Biochemist: The target is a nitroreductase from the Terrabacteria group, possibly just one domain. The site combines hydrophobic helical surfaces, strands and partly polar loops. Our binder is an antibody Fv, numbered sequentially along each chain.

Target: MVFDALFRVFVRLQVAIFRATNGRALSSIRGMPILLLTTVGRKTGQRRTTALMYMRDGDDYVITASNSGGDRHPAWFHNLQASPLVEIEVPGKRLQASASVATPAERERLWPELVRQAPFFDGYRRSTSRSIPMVLLRPR

Starting Fv: VH: QVQLKESGPDLVQPSQTLSLTCTVSGFSVTDYFIHWVRQPPGKGLEWVGTLWLREGTDYNSALKSRLSISRDTSKNQVFLKLSSLETEDTAMYYCTRAYHFDGMLVIMDYWGQGTSVTVSS VL: DIQMTQTTSSLSASLGDRVTFSCRASQDIGLDVNWYQQKPDGTVKLLIFYTSIRFSGVPSRFSGSGSGTDYSLTIANLEQEDFATYFCQQDYSDPPTFGSGTKLEIK

Computed backbone of the complex, before any changes:
């Protein structure tokens, strides 16, 4: 589904510019704010960094395991389930956060707000029978 | 080998309905998003609509009331229907495969060769 | 909708030349720009995405740059197959929108 090599080039560019400018550049993509998420690979133990769109819910950062509407959860979702203490980077900050998978009640509240900001997420939801998880990242 | 090919009539009359077919090979229409894009003579490219992986479509708001996009997964085909044709609908019509990086990038990586449609009385 | 403007409709150049195509967005779109090549027979190919990343199989003589509202595609050492029309496209918001194109003609 996703070309791993092309995605790696994109992530490398995003991470490099984001970090070089302390998040003043490339802090959003397609009009949505992004964060850098670093998780520990559940099989390798190595740190893996990716860029994700997010929204805020109070003090929490909310990310979505949409995987472009694919039928499998993304690797970072499995990683943070195995090791819930993660690192996030937003403009001017690098934070540790505790990850928790949104409950059904939390997802029911948060999903409509996500779709209001980024309607294509509803298209991803309709593109799979998988229940797309949302994850709350609570700063420590 | 990834291929997309558009087919349909090359000349239609105003008020009729245009029916185009995009036949794909080298991938399944359930695994990729498909865009329809058109190019009026001497002008730039205009997005017409998008077919999602399993369910759902998005349409250009100017065309939405006249537009229908659908698929037949068993034939690996995508269809465009545009009703109440006007001369302004004259264009080269393309289907293209969309590559999504989880909403952060959407790229049209493979295009059909295009099919020319003239709407003339 | 975001407008993409390519004010130059055509350019003339010789084999081996370096040419630059310009594109302007109606608002800040960061790096959310793609470039396509349309051959005279109508075939369209993706060249560059996310402003500067070359798509698979695209020769290194093609490069892209820009940010904010101003974007460029550059072809170094022009070859015969490069004489085509080049379109920019914004990937910032739906609907995707394209520039009107710049045709590269042989001098």
């Amino acid at each position: 589904m996703v070309f791993d090599a092309l995605f790696r080039v994109f992530v490398r560019l995003q991470v490099a510019i984001f970090r070089a400018t302390n998040g003043r550049a490339l802090s959003s993509i397609r009009g949505m704010p992004i964060l850098l998420l670093t998780t520990v690979g559940r099989k390798t133990g190595q740190r893996r960094t990716t860029a994700l769109m997010y929204m805020r819910d109070g003090d929490d950062y909310v990310i979505t395991a949409s995987n472009s509407g694919g039928d499998r959860h993304p690797a970072w979702f499995h990683n943070l389930q195995a090791s819930p203490l993660v690192e996030i980077e937003v403009p001017g900050k690098r934070l540790q956060a505790s990850a928790s998978v949104a409950t059904p009640a939390e997802r029911e509240r948060l999903w409509p707000e996500l779709v209001r900001q980024a309607p294509f997420f509803d298209g991803y939801r309709r593109s799979t029978s998988r229940s797309i998880p949302m994850v709350l990242l609570r700063p420590r | 080998q990834v291929q997309l090919k558009e087919s349909g009539p090359d000349l239609v009359q105003p008020s009729q309905t245009l029916s185009l077919t995009c036949t794909v090979s080298g991938f399944s229409v359930t695994d990729y998003f498909i865009h329809w894009v058109r190019q009026p003579p001497g002008k730039g490219l205009e997005w017409v609509g998008t077919l999602w992986l399993r369910e759902g479509t998005d349409y250009n708001s100017a065309l939405k009331s006249r537009l229908s996009i659908s698929r037949d997964t068993s034939k690996n085909q995508v269809f465009l229907k545009l009703s109440s044709l006007e001369t302004e609908d004259t264009a080269m019509y393309y289907c293209t495969r969309a590559y999504h990086f989880d909403g952060m990038l959407v790229i049209m990586d493979y295009w059909g060769q295009g099919t020319s449609v003239t709407v003339s009385s | 909708d975001i407008q993409m403007t390519q004010t130059t409709s055509s350019l003339s150049a010789s084999l081996g030349d370096r040419v630059t195509f310009s594109c302007r967005a109606s608002q800040d779109i960061g790096l959310d720009v793609n470039w396509y090549q349309q051959k005279p027979d109508g075939t369209v190919k993706l060249l560059i995405f996310y402003t500067s990343i070359r798509f698979s199989g695209v020769p290194s003589r093609f490069s892209g740059s820009g940010s904010g509202t101003d974007y460029s595609l550059t072809i170094a050492n022009l070859e015969q197959e490069d004489f085509a029309t080049y379109f920019c496209q914004q990937d910032y918001s739906d609907p995707p929108t394209f520039g009107s194109g710049t045709k590269l003609e042989i001098k």

Structural biologist: All structures and binding changes here are computed, not measured. Each candidate is compared with the baseline, the best design so far.

Biochemist: Take heavy-chain R to G at position 54 and G to A at position 56, both in CDR-H2. Is predicted binding up, down or flat?

Structural biologist: Up. Position 54 gives up a salt bridge to target D71, but A56 packs against target R126, which glycine only grazes. Heavy-chain T57 and D58 gain a hydrogen bond and a salt bridge to that arginine, and heavy-chain L53 hydrogen-bonds to target S127. The loop may sit better overall. This becomes the baseline.

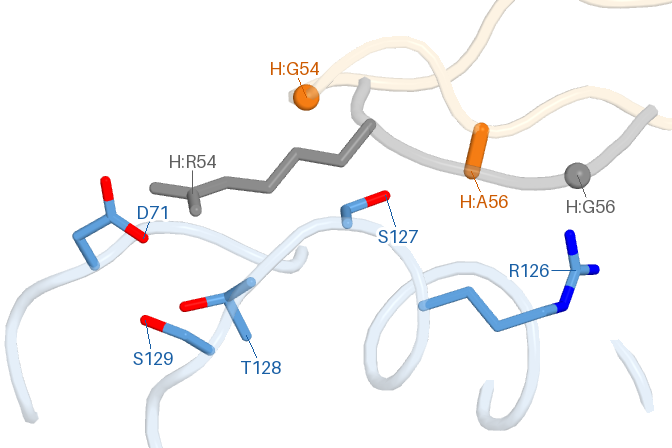
Heavy-chain R to G at position 54 and G to A at position 56 near target D71, R126 and S127, with old side chains gray, new ones orange and target residues blue. The close-ups each come from a single predicted structure, whose polar contacts are dashed; some don't hold up in repeat predictions, and the text doesn't count them.

Biochemist: Good or bad for predicted binding: heavy-chain G to Q at position 103 and L to Q at position 105, in CDR-H3?

Structural biologist: Good, so both carry forward. Glycine offers only a backbone hydrogen bond to target Y124. Q103 keeps it, packs against target L52, M53, F120 and F121, and hydrogen-bonds to S66 and the M53 and T64 backbones. Position 105 stays on target F10. I suspect Q103 fills a pocket with polar partners, though its effect isn't isolated.

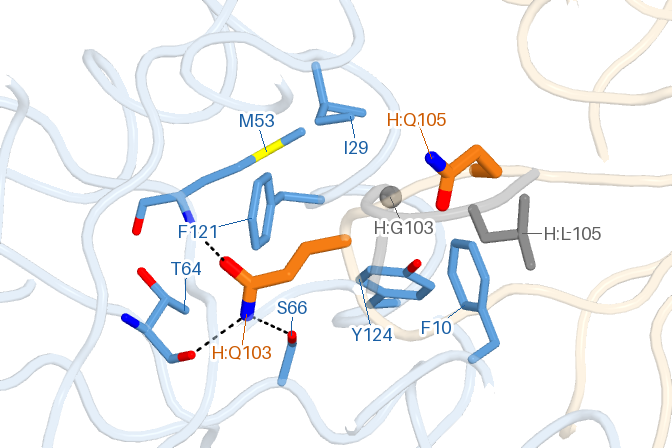
Heavy-chain G to Q at position 103 and L to Q at position 105, with target F10, M53, T64, S66 and F121.

Biochemist: With heavy-chain F to Y at position 33 and light-chain G to Q at position 30, is the candidate expected to bind worse?

Structural biologist: Yes, far worse, with no reliable pose. In the baseline, CDR-H1's F33 rests against target Y124, and CDR-L1's G30 skims target S28. Either added group might crowd its surroundings.

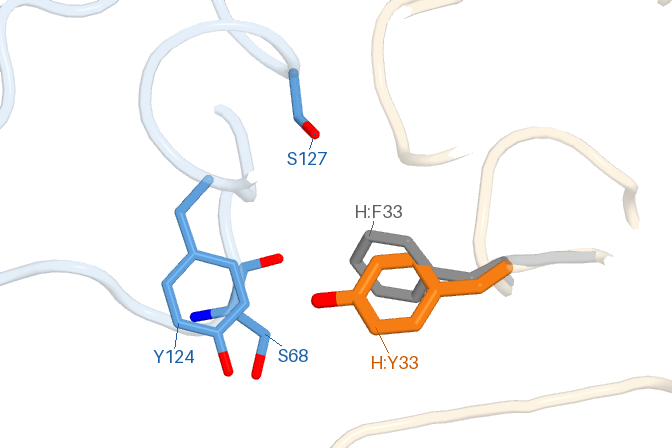
Heavy-chain F to Y at position 33, overlaid on the baseline pose near target S68, Y124 and S127.

Biochemist: Are heavy-chain F to R at position 101 and light-chain D to E at position 94 likely to make it stickier?

Structural biologist: No, it is predicted to be far less sticky, and its placement is uncertain. F101 lies against target F7 and F10, an unpromising home for a charge. Glutamate also lengthens the CDR-L3 side chain that forms a salt bridge with target R30.

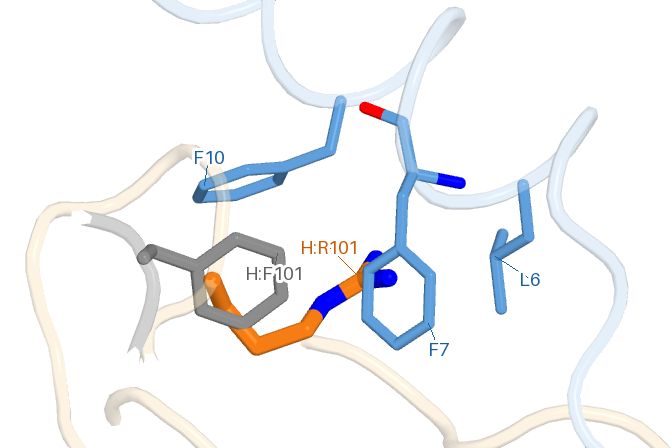
Heavy-chain F to R at position 101, overlaid on the baseline pose beside target L6, F7 and F10.

Biochemist: Which way does predicted binding move with heavy-chain L to N at position 53 and light-chain Y to F at position 92?

Structural biologist: Down. N53 loses leucine's backbone hydrogen bond to target S127, and heavy-chain F33 loses contact with target Y124. F92 still packs against target R30 and G31, so the visible losses are on the heavy-chain side.

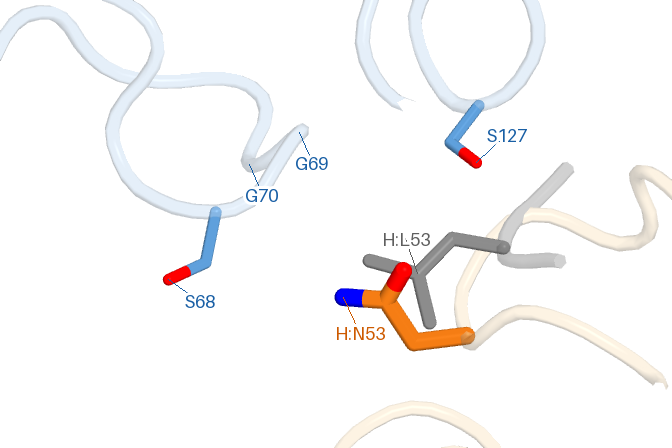
Heavy-chain L to N at position 53, near target S68, G69 and S127.

Biochemist: Are heavy-chain L to V at position 53 and F to Y at position 101 good or bad in the prediction?

Structural biologist: Very bad, and no convincing complex emerges. Branched valine might disturb the backbone hydrogen bond to target S127, while tyrosine brings a hydroxyl toward the nonpolar target F7 and F10.

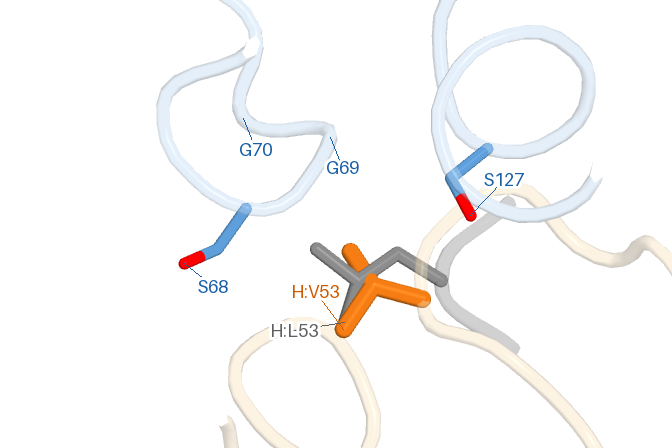
Heavy-chain L to V at position 53, overlaid on the baseline pose near target S68, G69 and S127.

Biochemist: Should we expect weaker binding from heavy-chain G to P at position 54 with light-chain D to Y at position 94?

Structural biologist: Yes, much weaker, without a dependable pose. G54 only brushes target R126 and S127, but proline could constrain the loop. Tyrosine also removes the charge that pairs with target R30.

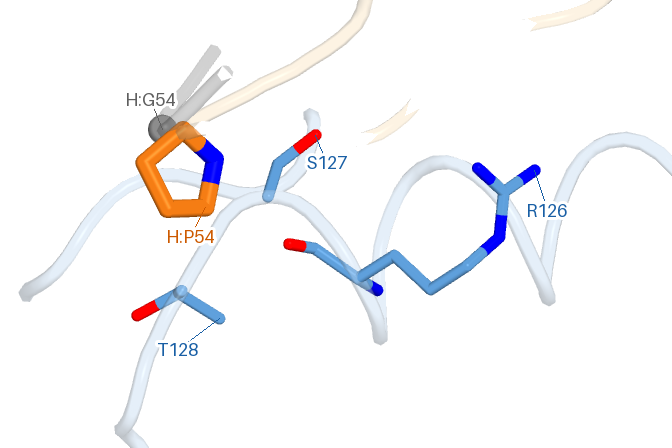
Heavy-chain G to P at position 54, overlaid on the baseline pose beside target R126, S127 and T128.

Biochemist: Would heavy-chain G to Q at position 54 and F to I at position 101 make it stickier?

Structural biologist: No, the predicted grip is far weaker and the pose unresolved. Glutamine adds bulk near target R126 and S127. Isoleucine stays hydrophobic but lacks the flat ring that meets target F7 and F10. Either could be responsible.

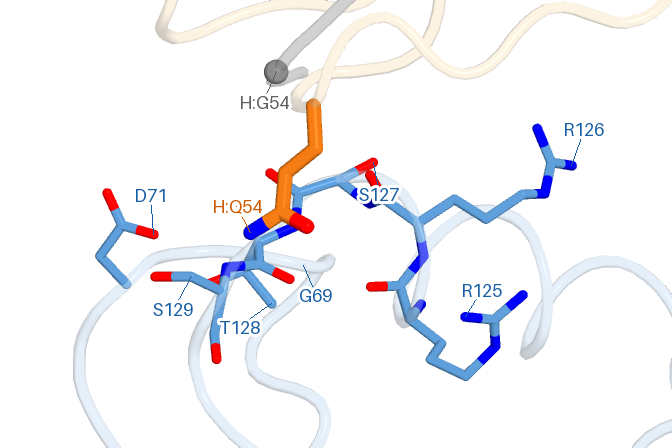
Heavy-chain G to Q at position 54, overlaid on the baseline pose near target D71, R126 and S127.

Biochemist: Up, down or flat for heavy-chain F to W at position 101 and D to S at position 102?

Structural biologist: Predicted binding is sharply down, with no trustworthy arrangement. D102 hydrogen-bonds to target S66 and the N67 and S68 backbones, a network serine may be too short to maintain. Tryptophan may also be too large beside target F7 and F10.

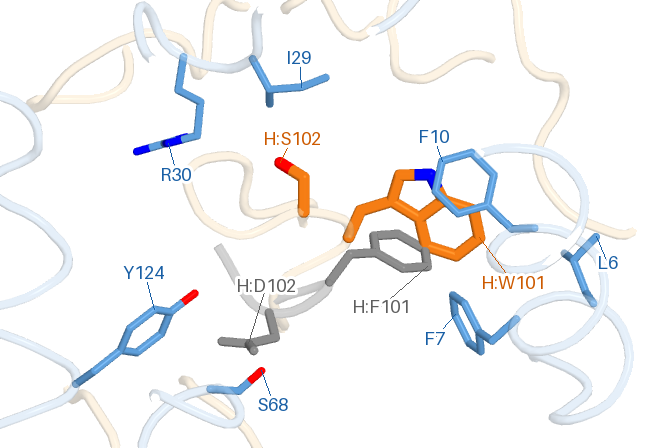
Heavy-chain F to W at position 101 and D to S at position 102, overlaid on the baseline pose near target F7, F10 and S68.

Biochemist: Good or bad: heavy-chain M to L at position 104 and Q to L at position 105?

Structural biologist: Good for predicted binding, making this the baseline. M104 touches target I29, I34 and A51, whereas L104 touches F10 and A51. Position 105, back to its original leucine, stays on target F10. The leucines plausibly suit that oily surface. Heavy-chain D102 also gains a backbone hydrogen bond to target Y124, although heavy-chain H100 loses one to target S68.

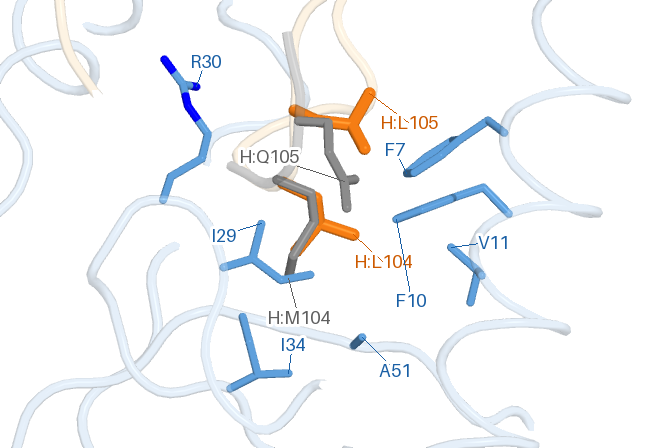
Heavy-chain M to L at position 104 and Q to L at position 105, with target F10, I29, I34 and A51.

Biochemist: Is a candidate with heavy-chain Y to F at position 99 and D to N at position 102 predicted to bind worse?

Structural biologist: Yes, worse. F99 packs against target F3 but lacks the hydroxyl to bond with its backbone. N102 trades hydrogen bonds to target S66 and N67 for T50 and A51, and heavy-chain Q103 loses its bonds to the target M53 and T64 backbones. These small changes seem to rearrange the polar network.

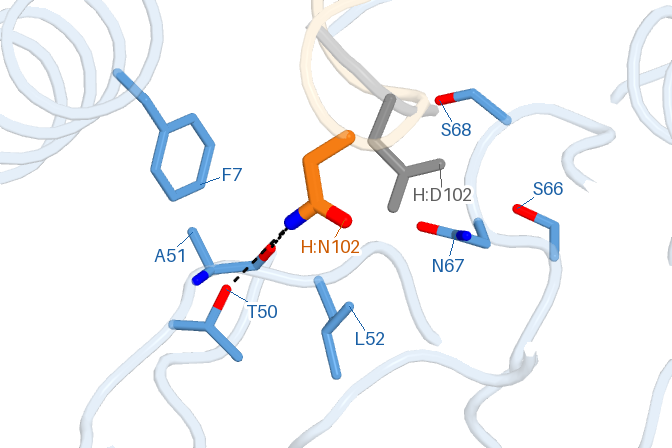
Heavy-chain D to N at position 102, with target T50, A51, S66, N67 and S68.

Biochemist: Is it likely to be stickier with heavy-chain F to H at position 33 and F to R at position 101?

Structural biologist: No, far less sticky by prediction, with no credible pose. Both replacements put polar groups where phenyl rings pack, F33 against target Y124 and F101 against target L6, F7 and F10.

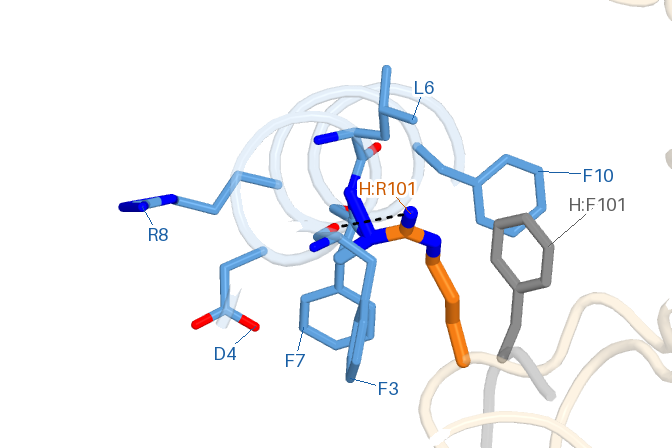
Heavy-chain F to R at position 101, near target L6, F7 and F10.

Biochemist: Does predicted binding rise, fall or hold with heavy-chain L to Y at position 53 and L to M at position 104?

Structural biologist: It falls. Y53 keeps the bond to target S127 and adds contact with G69. M104 reaches target I29, I34 and L52 as well as F10 and A51. The broader contact doesn't explain the decline.

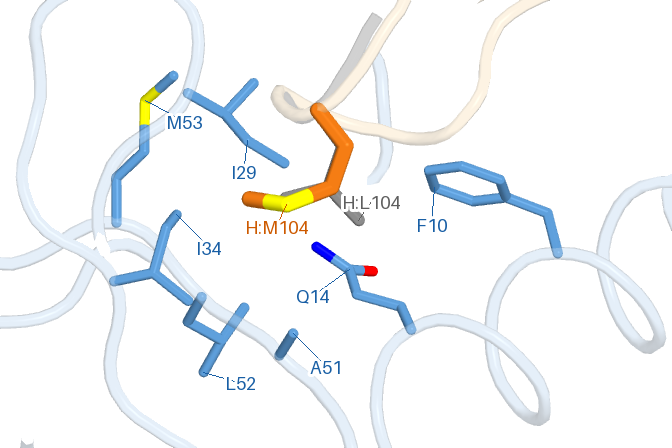
Heavy-chain L to M at position 104, with target F10, I29, I34, A51 and L52.

Biochemist: Good or bad for modelled binding: heavy-chain G to D at position 54 and L to I at position 105?

Structural biologist: Bad. D54 now packs against target S127, and I105 meets target F10 as leucine does. The backbone hydrogen bond to target Y124 shifts from heavy-chain D102 to Q103, but no clear cause stands out.

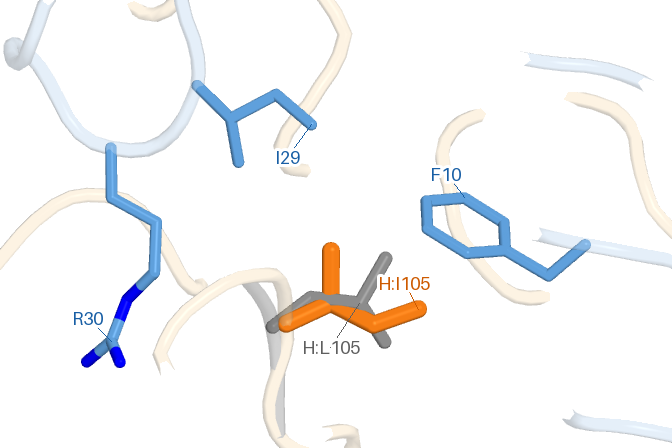
Heavy-chain L to I at position 105, near target F10, I29 and R30.

Biochemist: Which design comes out best?

Structural biologist: The one carrying heavy-chain G54, A56, Q103 and L104. It is predicted to bind far better than the start, with a confidently modelled interface.

Final Fv: VH: QVQLKESGPDLVQPSQTLSLTCTVSGFSVTDYFIHWVRQPPGKGLEWVGTLWLGEATDYNSALKSRLSISRDTSKNQVFLKLSSLETEDTAMYYCTRAYHFDQLLVIMDYWGQGTSVTVSS VL: DIQMTQTTSSLSASLGDRVTFSCRASQDIGLDVNWYQQKPDGTVKLLIFYTSIRFSGVPSRFSGSGSGTDYSLTIANLEQEDFATYFCQQDYSDPPTFGSGTKLEIK

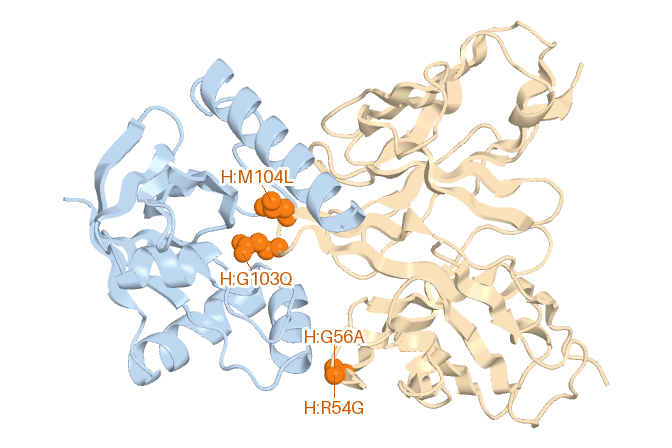
The final complex, with the target pale blue, the binder pale orange and side chains that differ from the start as orange spheres.

Biochemist: So what does this target want?

Structural biologist: The predictions favor a CDR-H3 that is both hydrophobic and polar. Heavy-chain F101, L104 and L105 cover the patch around target F10. Heavy-chain D102 and Q103 hydrogen-bond around target S66, and Y99 offers its hydroxyl to the target F3 backbone. Heavy-chain F33, W52 and H100 set rings against target Y124.

In CDR-H2, they favor L53 against target S127, small residues at 54 and 56, and acidic D58 facing target R126. Light-chain D32, D91 and Y92 hold target R30.

They argue against changing heavy-chain F33, L53, F101 or D102, even conservatively, or enlarging G54. Since replacements come in pairs, those individual preferences remain inferences.